The binder covers a mostly helical surface of a bacterial CdiI immunity protein domain-containing protein. Leucine, alanine and valine side chains give this patch a nonpolar middle, and lysines, serines and other polar residues line its edges. The binder is a helical miniprotein of 94 residues.

Target sequence: MYKQVVYWVKNYGSSGAGDQRAVQDFMECETVEIVSSLKLELANIVQGNFDQENLDKLIGAKRRLRHDSYQEWAKLMLLWIASYKA

Starting binder sequence: MTEETRERLEIFEEIAEEAAELLREIVRDHPDFLEESHRDDLYDIFRVFFKVALVKRLGFSFEEAFEFAEENPEEIREIFDEIFDSFIEEFENN

Here is the predicted structure of the unmutated complex.
Amino acid sequence: MYKQVVYWVKNYGSSGAGDQRAVQDFMECETVEIVSSLKLELANIVQGNFDQENLDKLIGAKRRLRHDSYQEWAKLMLLWIASYKA
Amino acid sequence: MTEETRERLEIFEEIAEEAAELLREIVRDHPDFLEESHRDDLYDIFRVFFKVALVKRLGFSFEEAFEFAEENPEEIREIFDEIFDSFIEEFENN
Repeated sequence: MYKQVVYWVKNYGSSGAGDQRAVQDFMECETVEIVSSLKLELANIVQGNFDQENLDKLIGAKRRLRHDSYQEWAKLMLLWIASYKA
Repeated sequence: MTEETRERLEIFEEIAEEAAELLREIVRDHPDFLEESHRDDLYDIFRVFFKVALVKRLGFSFEEAFEFAEENPEEIREIFDEIFDSFIEEFENN
């Protein structure tokens, strides 16, 4: 359900460098297929297709609280991914 | 025009309207991305929303949605370019 979001948070988003920089690292290191899967999960979150309680348990609530919602966080993530230049 | 072609155009219109509304929400919240230098960036996001809409509204599998988008790259781009230009006018005049 949130496999790629959890993977991203654990391997990139926990670095302390901030999510925008973590997205750059992710884009540099991962395949097109993994990037595509993360985009689709984020797009579902933007549409409200997510379980907030489950996401809080899986990745913690800090991003939801920092950005006012998971939807706003997911919008920013999609923008950072789309604007990545190698 | 064939019946198959007409049906595909109707699918395009329905799905494009949904994808455009989702994109409008992003642009409203992040207007610095509504610039020519970000046209291709927003196109990439539009294609993602387009595929998600095919799955959610029309019952496509992931594979079917991906294939449909890959079979119709010029049509999806043309629709997006019109949407992007309308967003520029809408948000610059308001």

All the structures and shifts in binding described here are computed predictions, not measurements. At the start, the binder's second helix lies across the middle of the patch, with Ile45, Val48 and Phe49 meeting target residues that include Leu40, Ala43, Val46, Leu78 and Leu79. The first helix and the loop after it reach the target's Gln47, Lys75, Leu79 and Ser83, and the third helix touches its Leu40. Each variant is made from the best design so far and compared with it, and changes are kept only when predicted binding improves.

The first variant, E25D/V52A, is predicted to bind far better than the starting design. Val52, in the binder's second helix, only grazes the target's Leu40, Ala43, Asn44 and Gln47, whereas the smaller alanine settles against Ala43. Binder Lys56 gains a hydrogen bond to the backbone of target Gln47, and binder Asp44 reaches target Ala82, although binder His30 leaves target Leu76. Position 25 skims target Lys75 with either acid. The contacts suggest that alanine lets the helix sit closer, but neither change is tested alone. Both are carried forward.

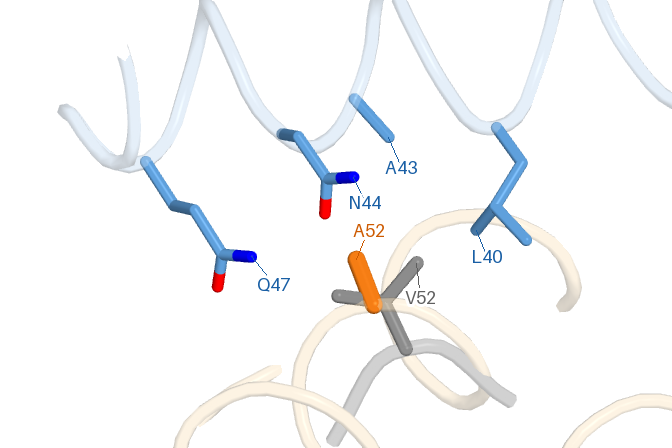
V52A beside target Leu40, Ala43, Asn44 and Gln47, with the old side chain in gray, the new one in orange and target residues in blue. Dashes in these pictures mark polar contacts in a single prediction; the text follows the consensus of the predictions, so the two can differ.

V48A/F62Q is predicted to improve binding. Ala48 keeps the valine's contact with target Lys39 and gives up Leu40. On the third helix, Gln62 still covers target Leu40 and adds a hydrogen bond to target Ser37, which phenylalanine cannot offer. Binder Asp44 and Ala52 also come to rest against target Lys39 and Asn44, respectively. A closer fit, the new polar contact or both may account for the gain, and this variant becomes the best design so far.

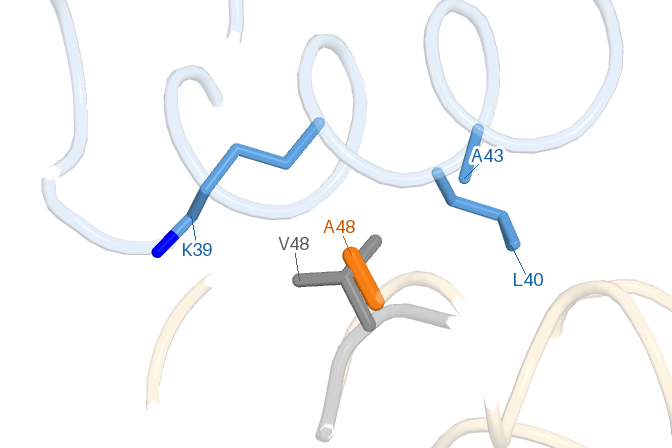
V48A with target Lys39, Leu40 and Ala43.

H30Y/D41E is predicted to be harmless, but brings no gain and is not kept. In the binder's loop, Tyr30 touches target Leu76 as well as the Leu79 that histidine reaches. Glu41 preserves the aspartate's contacts with target Ala82 and Ser83 and its salt bridge to Lys85, so the chemistry at this edge is much the same.

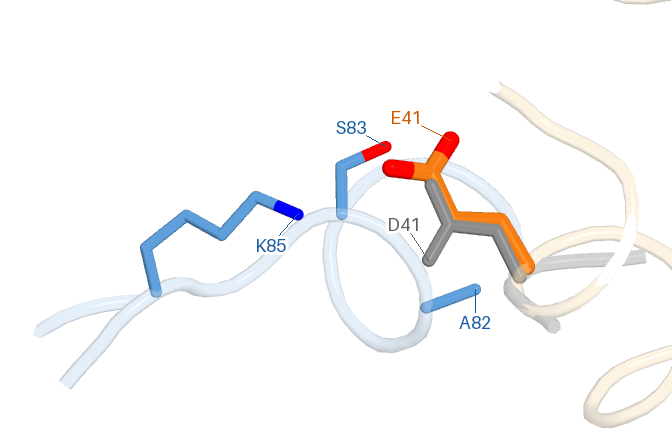
D41E with target Ala82, Ser83 and Lys85.

V55Y/F66L is expected to reduce affinity sharply. Binder Phe66 lies against the target's Ser36 and Leu40, while leucine finds no lasting contact. Nor does Tyr55, which replaces a valine that brushes target Asn44 and Asn49. The salt bridge from binder Asp41 to target Lys85 is also lost, far from either change, which suggests that the whole binder sits a little differently.

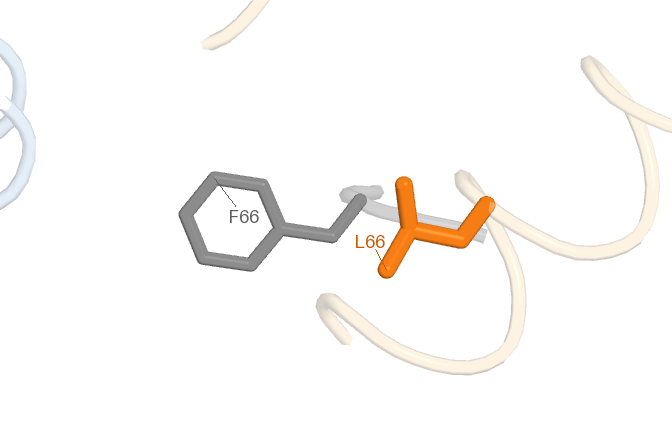
F66L, with the old binder laid onto the new pose and no target residue close enough to draw.

With F49E/Q62F, the design is predicted to bind far worse. Binder Phe49 normally lies on the target's Ala43, Val46 and Leu78, a nonpolar floor with nothing to compensate a buried charge. The binder adopts a different pose, in which Glu49 pairs with target Arg66 and Phe62 meets target Lys62 and Leu65. Since the starting design holds the original site with Phe62, the glutamate is the likelier cause.

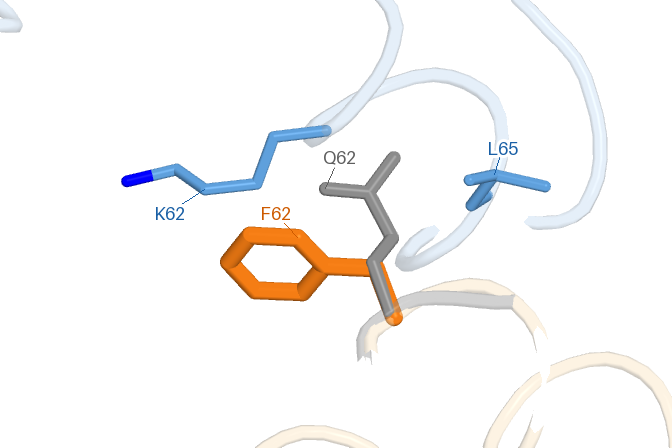
Q62F with target Lys62 and Leu65, the old binder laid onto the new pose.

D44E/A52F is predicted to impair binding severely. The binder can no longer be placed reliably, so its new contacts are unknown. Before the change, its Asp44 pairs with target Lys39, and its Ala52 sits against target Ala43 and Asn44, close enough for a backbone hydrogen bond to Gln47. A phenyl ring probably has no room there.

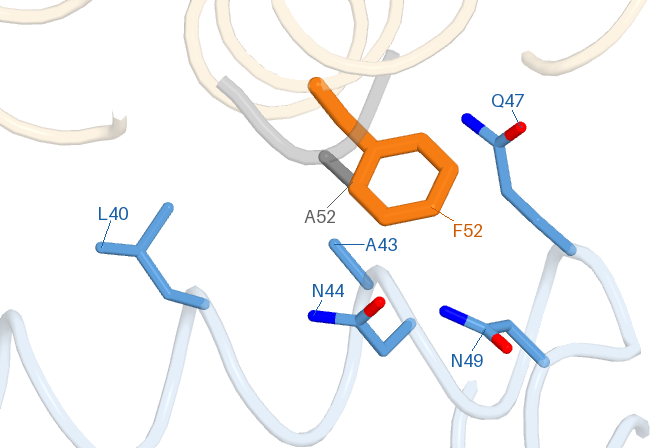
A52F among target Leu40, Ala43, Asn44, Gln47 and Asn49.

F33Y/F49Y adds a hydroxyl to each of two rings and is predicted to be very harmful. Tyr33 keeps its hold on target Leu79 and Ser83 and gains a hydrogen bond to the serine. Tyr49, however, leaves target Ala43 and Leu78 and lies against Val46 and Gln47, while the backbone of binder Ala52 loses its bond to that glutamine. The nonpolar floor seems to suit an unsubstituted ring better.

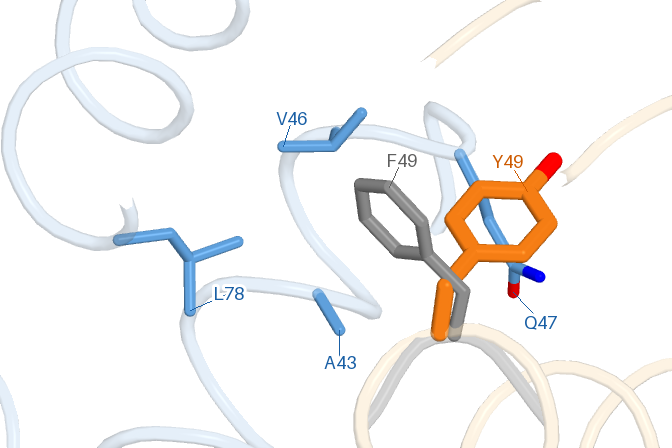
F49Y with target Ala43, Val46, Gln47 and Leu78.

A large loss of affinity is expected for L22N/K56M. Both positions serve the target's Gln47. Binder Leu22 rests against it, whereas asparagine hardly reaches it. Met56 still touches it but lacks the amino group with which lysine bonds to its backbone, and the bond from binder Ala52 gives way to one from the backbone of Phe49. A looser grip around this glutamine is a plausible reason.

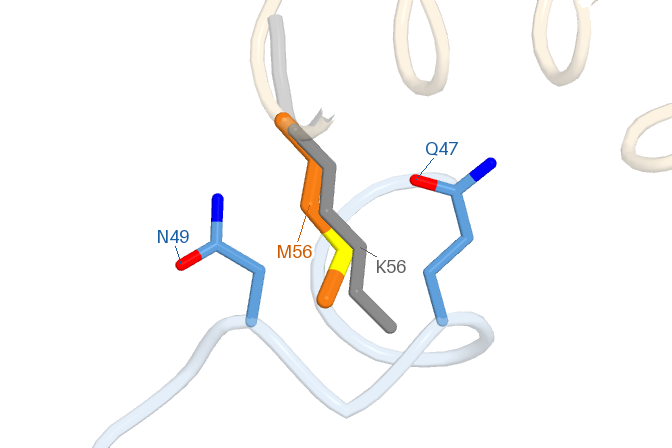
K56M with target Gln47 and Asn49.

The variant D41L/F66Y is predicted to bind much worse. Leu41 covers target Ala82 and Ser83 as aspartate does, but cannot pair with Lys85. Tyr66 leaves target Leu40 and only skims Ser36. Binder Phe33, Asp44 and Ile45 also lose contact with target Ser83, Ala82 and Leu78, respectively, so the acid at position 41 may help to seat its neighbours.

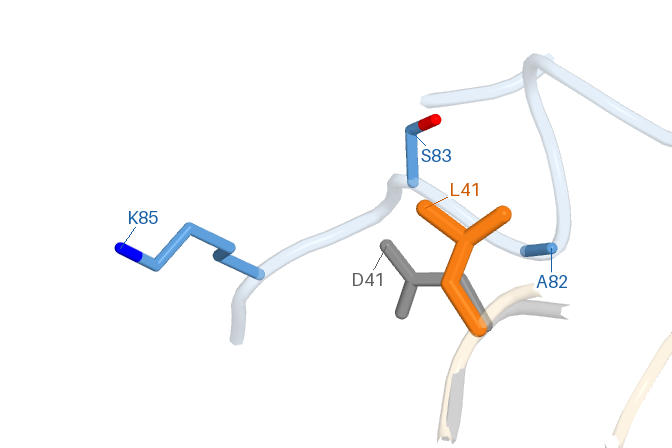
D41L with target Ala82, Ser83 and Lys85.

I26W/A48W is expected to reduce affinity greatly. No dependable arrangement of the complex emerges. In the best design so far, binder Ile26 fits against target Lys75 and Leu79, and binder Ala48 against target Lys39. Tryptophan at either site could hold the helices away from the surface.

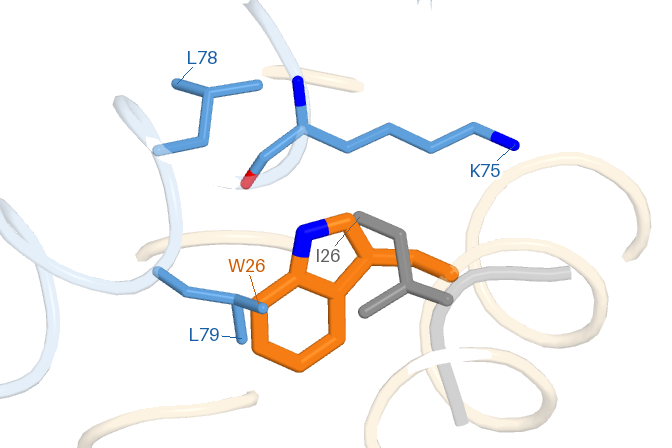
I26W with target Lys75, Leu78 and Leu79, the variant laid onto the earlier design's pose.

For F33M/D41S, the prediction is much weaker binding. Met33 retains target Leu79 but misses Ser83, which the broad ring also covers. Ser41 makes a hydrogen bond to the backbone of target Ala82 while giving up Ser83 and the salt bridge to Lys85. The new bond apparently does not repay these losses.

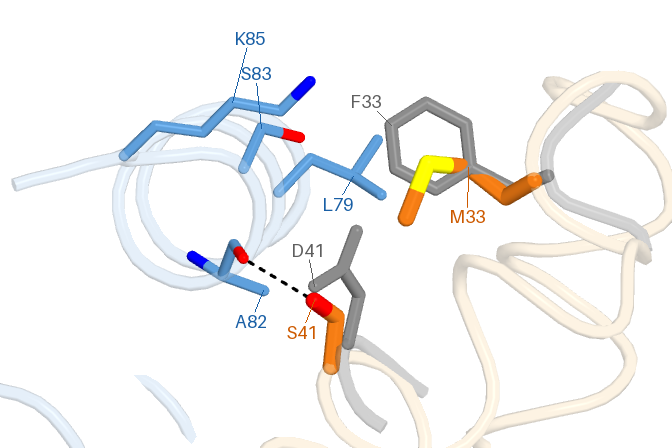
D41S and F33M with target Leu79, Ala82, Ser83 and Lys85.

Q62H/F66Y leaves predicted binding about the same and is not adopted. His62 stays on target Leu40 and hydrogen bonds to Asn44 in place of Ser37, which looks like an even trade. Tyr66 keeps target Ser36 but not Leu40, so the contact between that leucine and binder position 66 appears dispensable here.

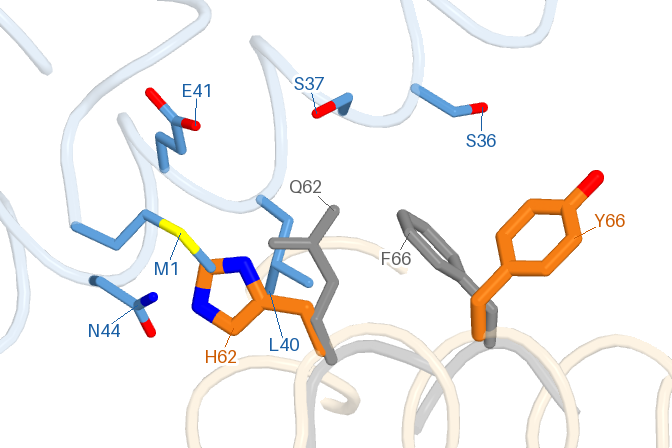
Q62H and F66Y with target Ser36, Ser37, Leu40 and Asn44.

L22H/I45Y is predicted to be highly damaging to binding, and leaves the binder's position uncertain. Binder Ile45 ordinarily nestles among target Leu78, Leu79 and Ala82, where a longer ring with a polar tip probably fits poorly. Histidine also replaces the leucine that lies against target Gln47, and the two effects cannot be separated.

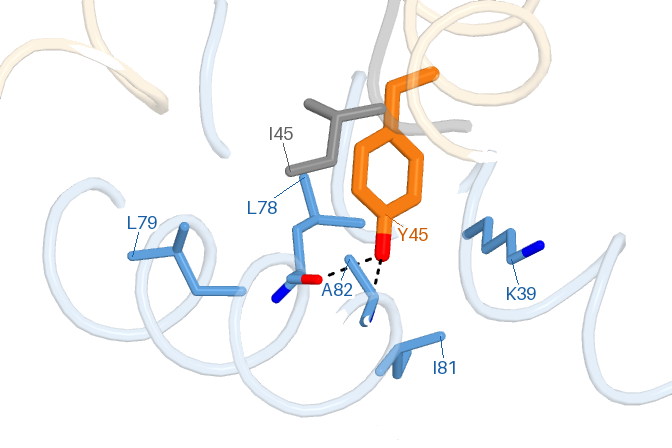
I45Y with target Lys39, Leu78, Leu79, Ile81 and Ala82.

D41S/A48G is predicted to impair binding heavily. Serine again exchanges the salt bridge to target Lys85 for a bond to the backbone of Ala82. Gly48, lacking a methyl group, loses target Lys39 and only brushes Leu40 and Ala43. Between the two changes, binder Asp44 and Ile45 lose some of their contacts. Glycine also tends to destabilize helices, which may add to the cost.

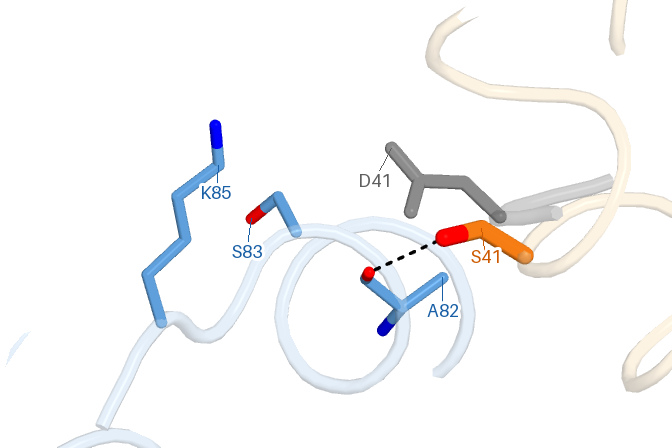
D41S with target Ala82, Ser83 and Lys85.

Affinity is expected to hold steady with I26T/F66Y, so the best design so far stands. Threonine, branched like isoleucine but smaller, maintains the contacts with target Lys75 and Leu79. Tyr66 only grazes target Ser36, as it does in D41L/F66Y, which points to the change at position 41 as the main liability in that earlier pair.

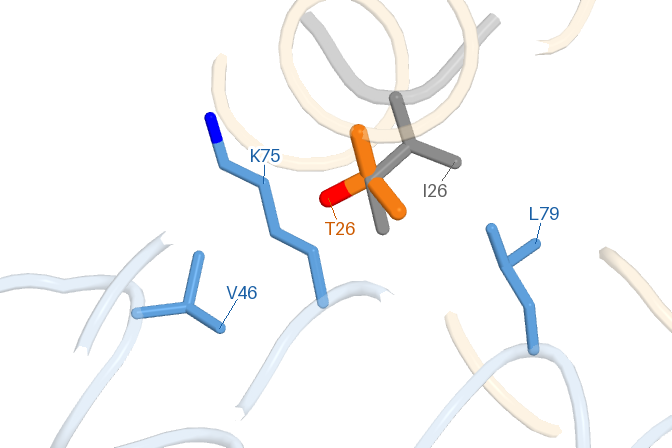
I26T with target Val46, Lys75 and Leu79.

D41I/F66Q is predicted to bind far worse. Ile41 touches target Ala82 and Ser83 but offers no charge to Lys85. Gln66 replaces the ring's contacts with a hydrogen bond to target Ser36, and binder Lys51 bonds to the same serine. The result matches the other variants that remove the acid at position 41, though losing the ring may contribute.

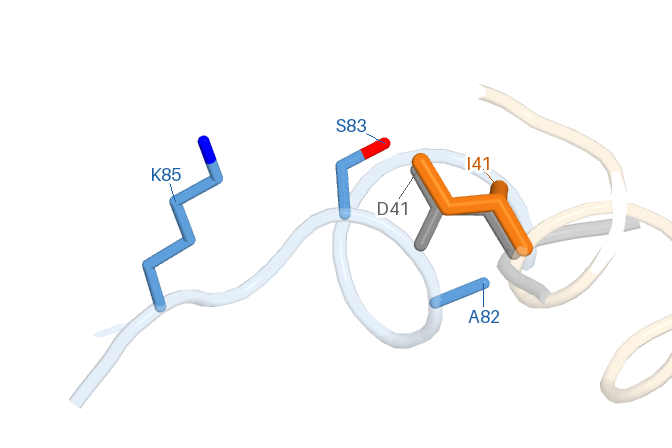
D41I with target Ala82, Ser83 and Lys85.

A steep fall in predicted affinity follows D44E/K56W. Glu44 keeps the salt bridge to target Lys39 but no longer lies snugly against that residue or Ala82. Trp56 rests on target Asn49, abandoning the lysine's contact and hydrogen bond with Gln47. Binder Ala48 parts from target Lys39 and binder Ala52 loses its backbone bond, as though the larger side chains lift the second helix.

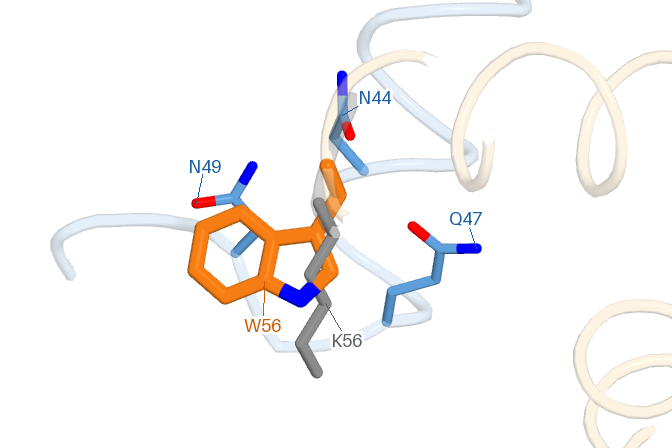
K56W with target Asn44, Gln47 and Asn49.

D25Y/A52E is predicted to be very harmful, with no trustworthy placement of the binder. Its Asp25 is peripheral, scarcely reaching target Lys75, whereas its Ala52 faces target Ala43 and Asn44 at close range. Glutamate brings both bulk and charge to that tight spot and is the more likely source of the loss.

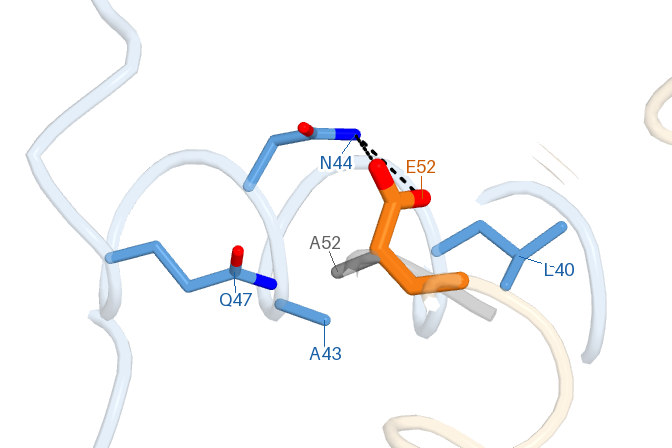
A52E with target Leu40, Ala43, Asn44 and Gln47.

D29N/D41E is expected to lower affinity by a wide margin. Asn29 removes a negative charge near the target's Glu72 but forms no stable contact of its own. Glu41 this time touches only target Ala82, without the salt bridge to Lys85, and binder Asp44 and Ala52 lose contacts too. The same glutamate keeps that bridge in H30Y/D41E, and the contacts do not explain the difference.

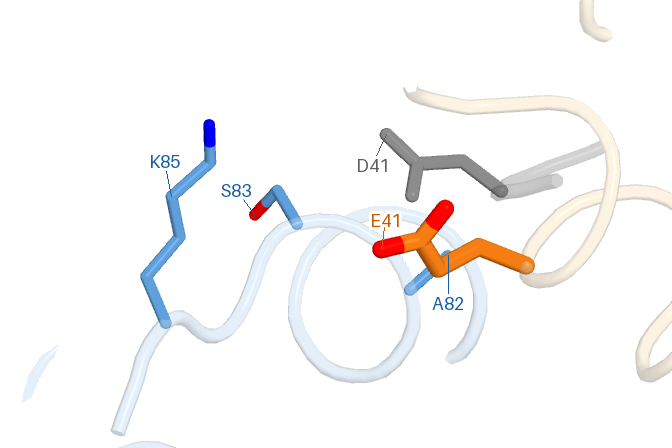
D41E with target Ala82, Ser83 and Lys85.

The best design overall carries E25D/V48A/V52A/F62Q. It is predicted to bind far better than the starting design, and its interface is modelled with confidence.

Final binder sequence: MTEETRERLEIFEEIAEEAAELLRDIVRDHPDFLEESHRDDLYDIFRAFFKAALVKRLGFSQEEAFEFAEENPEEIREIFDEIFDSFIEEFENN

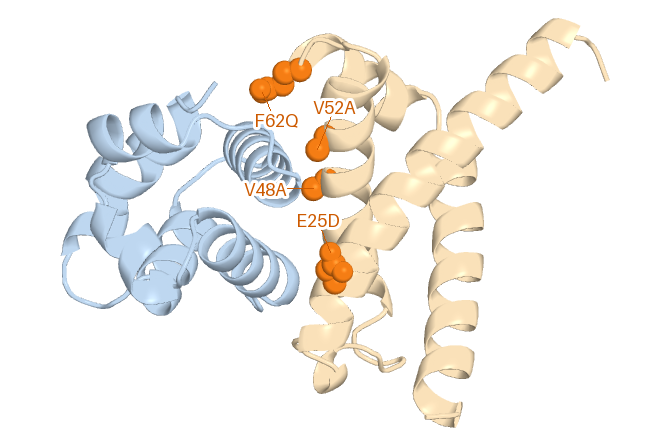
The final complex, with the target in pale blue, the binder in pale orange and the side chains that differ from the start as orange spheres.

Because the changes come in pairs, the preferences of single positions are inferences. The predictions favor a second helix that lies close to the target, with binder Ile45 and Phe49 covering the nonpolar middle formed by the target's Ala43, Val46, Leu78, Leu79 and Ala82. Alanines at binder positions 48 and 52 appear to allow that approach. Polar contacts secure the edges: an acid at 41, most dependably aspartate, pairs with target Lys85, binder Asp44 pairs with target Lys39, and binder Lys56 and Leu22 hold target Gln47. In the loop, binder Phe33 covers target Leu79 and Ser83.

There is more latitude at binder position 62, where glutamine or histidine combines contact with a hydrogen bond, and at 66, which accepts phenylalanine or tyrosine. Threonine at 26 and tyrosine at 30 are also tolerated. The predictions argue against bulky residues at 48 and 52, glycine at 48, polar or charged groups at 45 and 49, a neutral residue at 41 and a nonpolar one at 56, even when the variant gains a new contact along the way.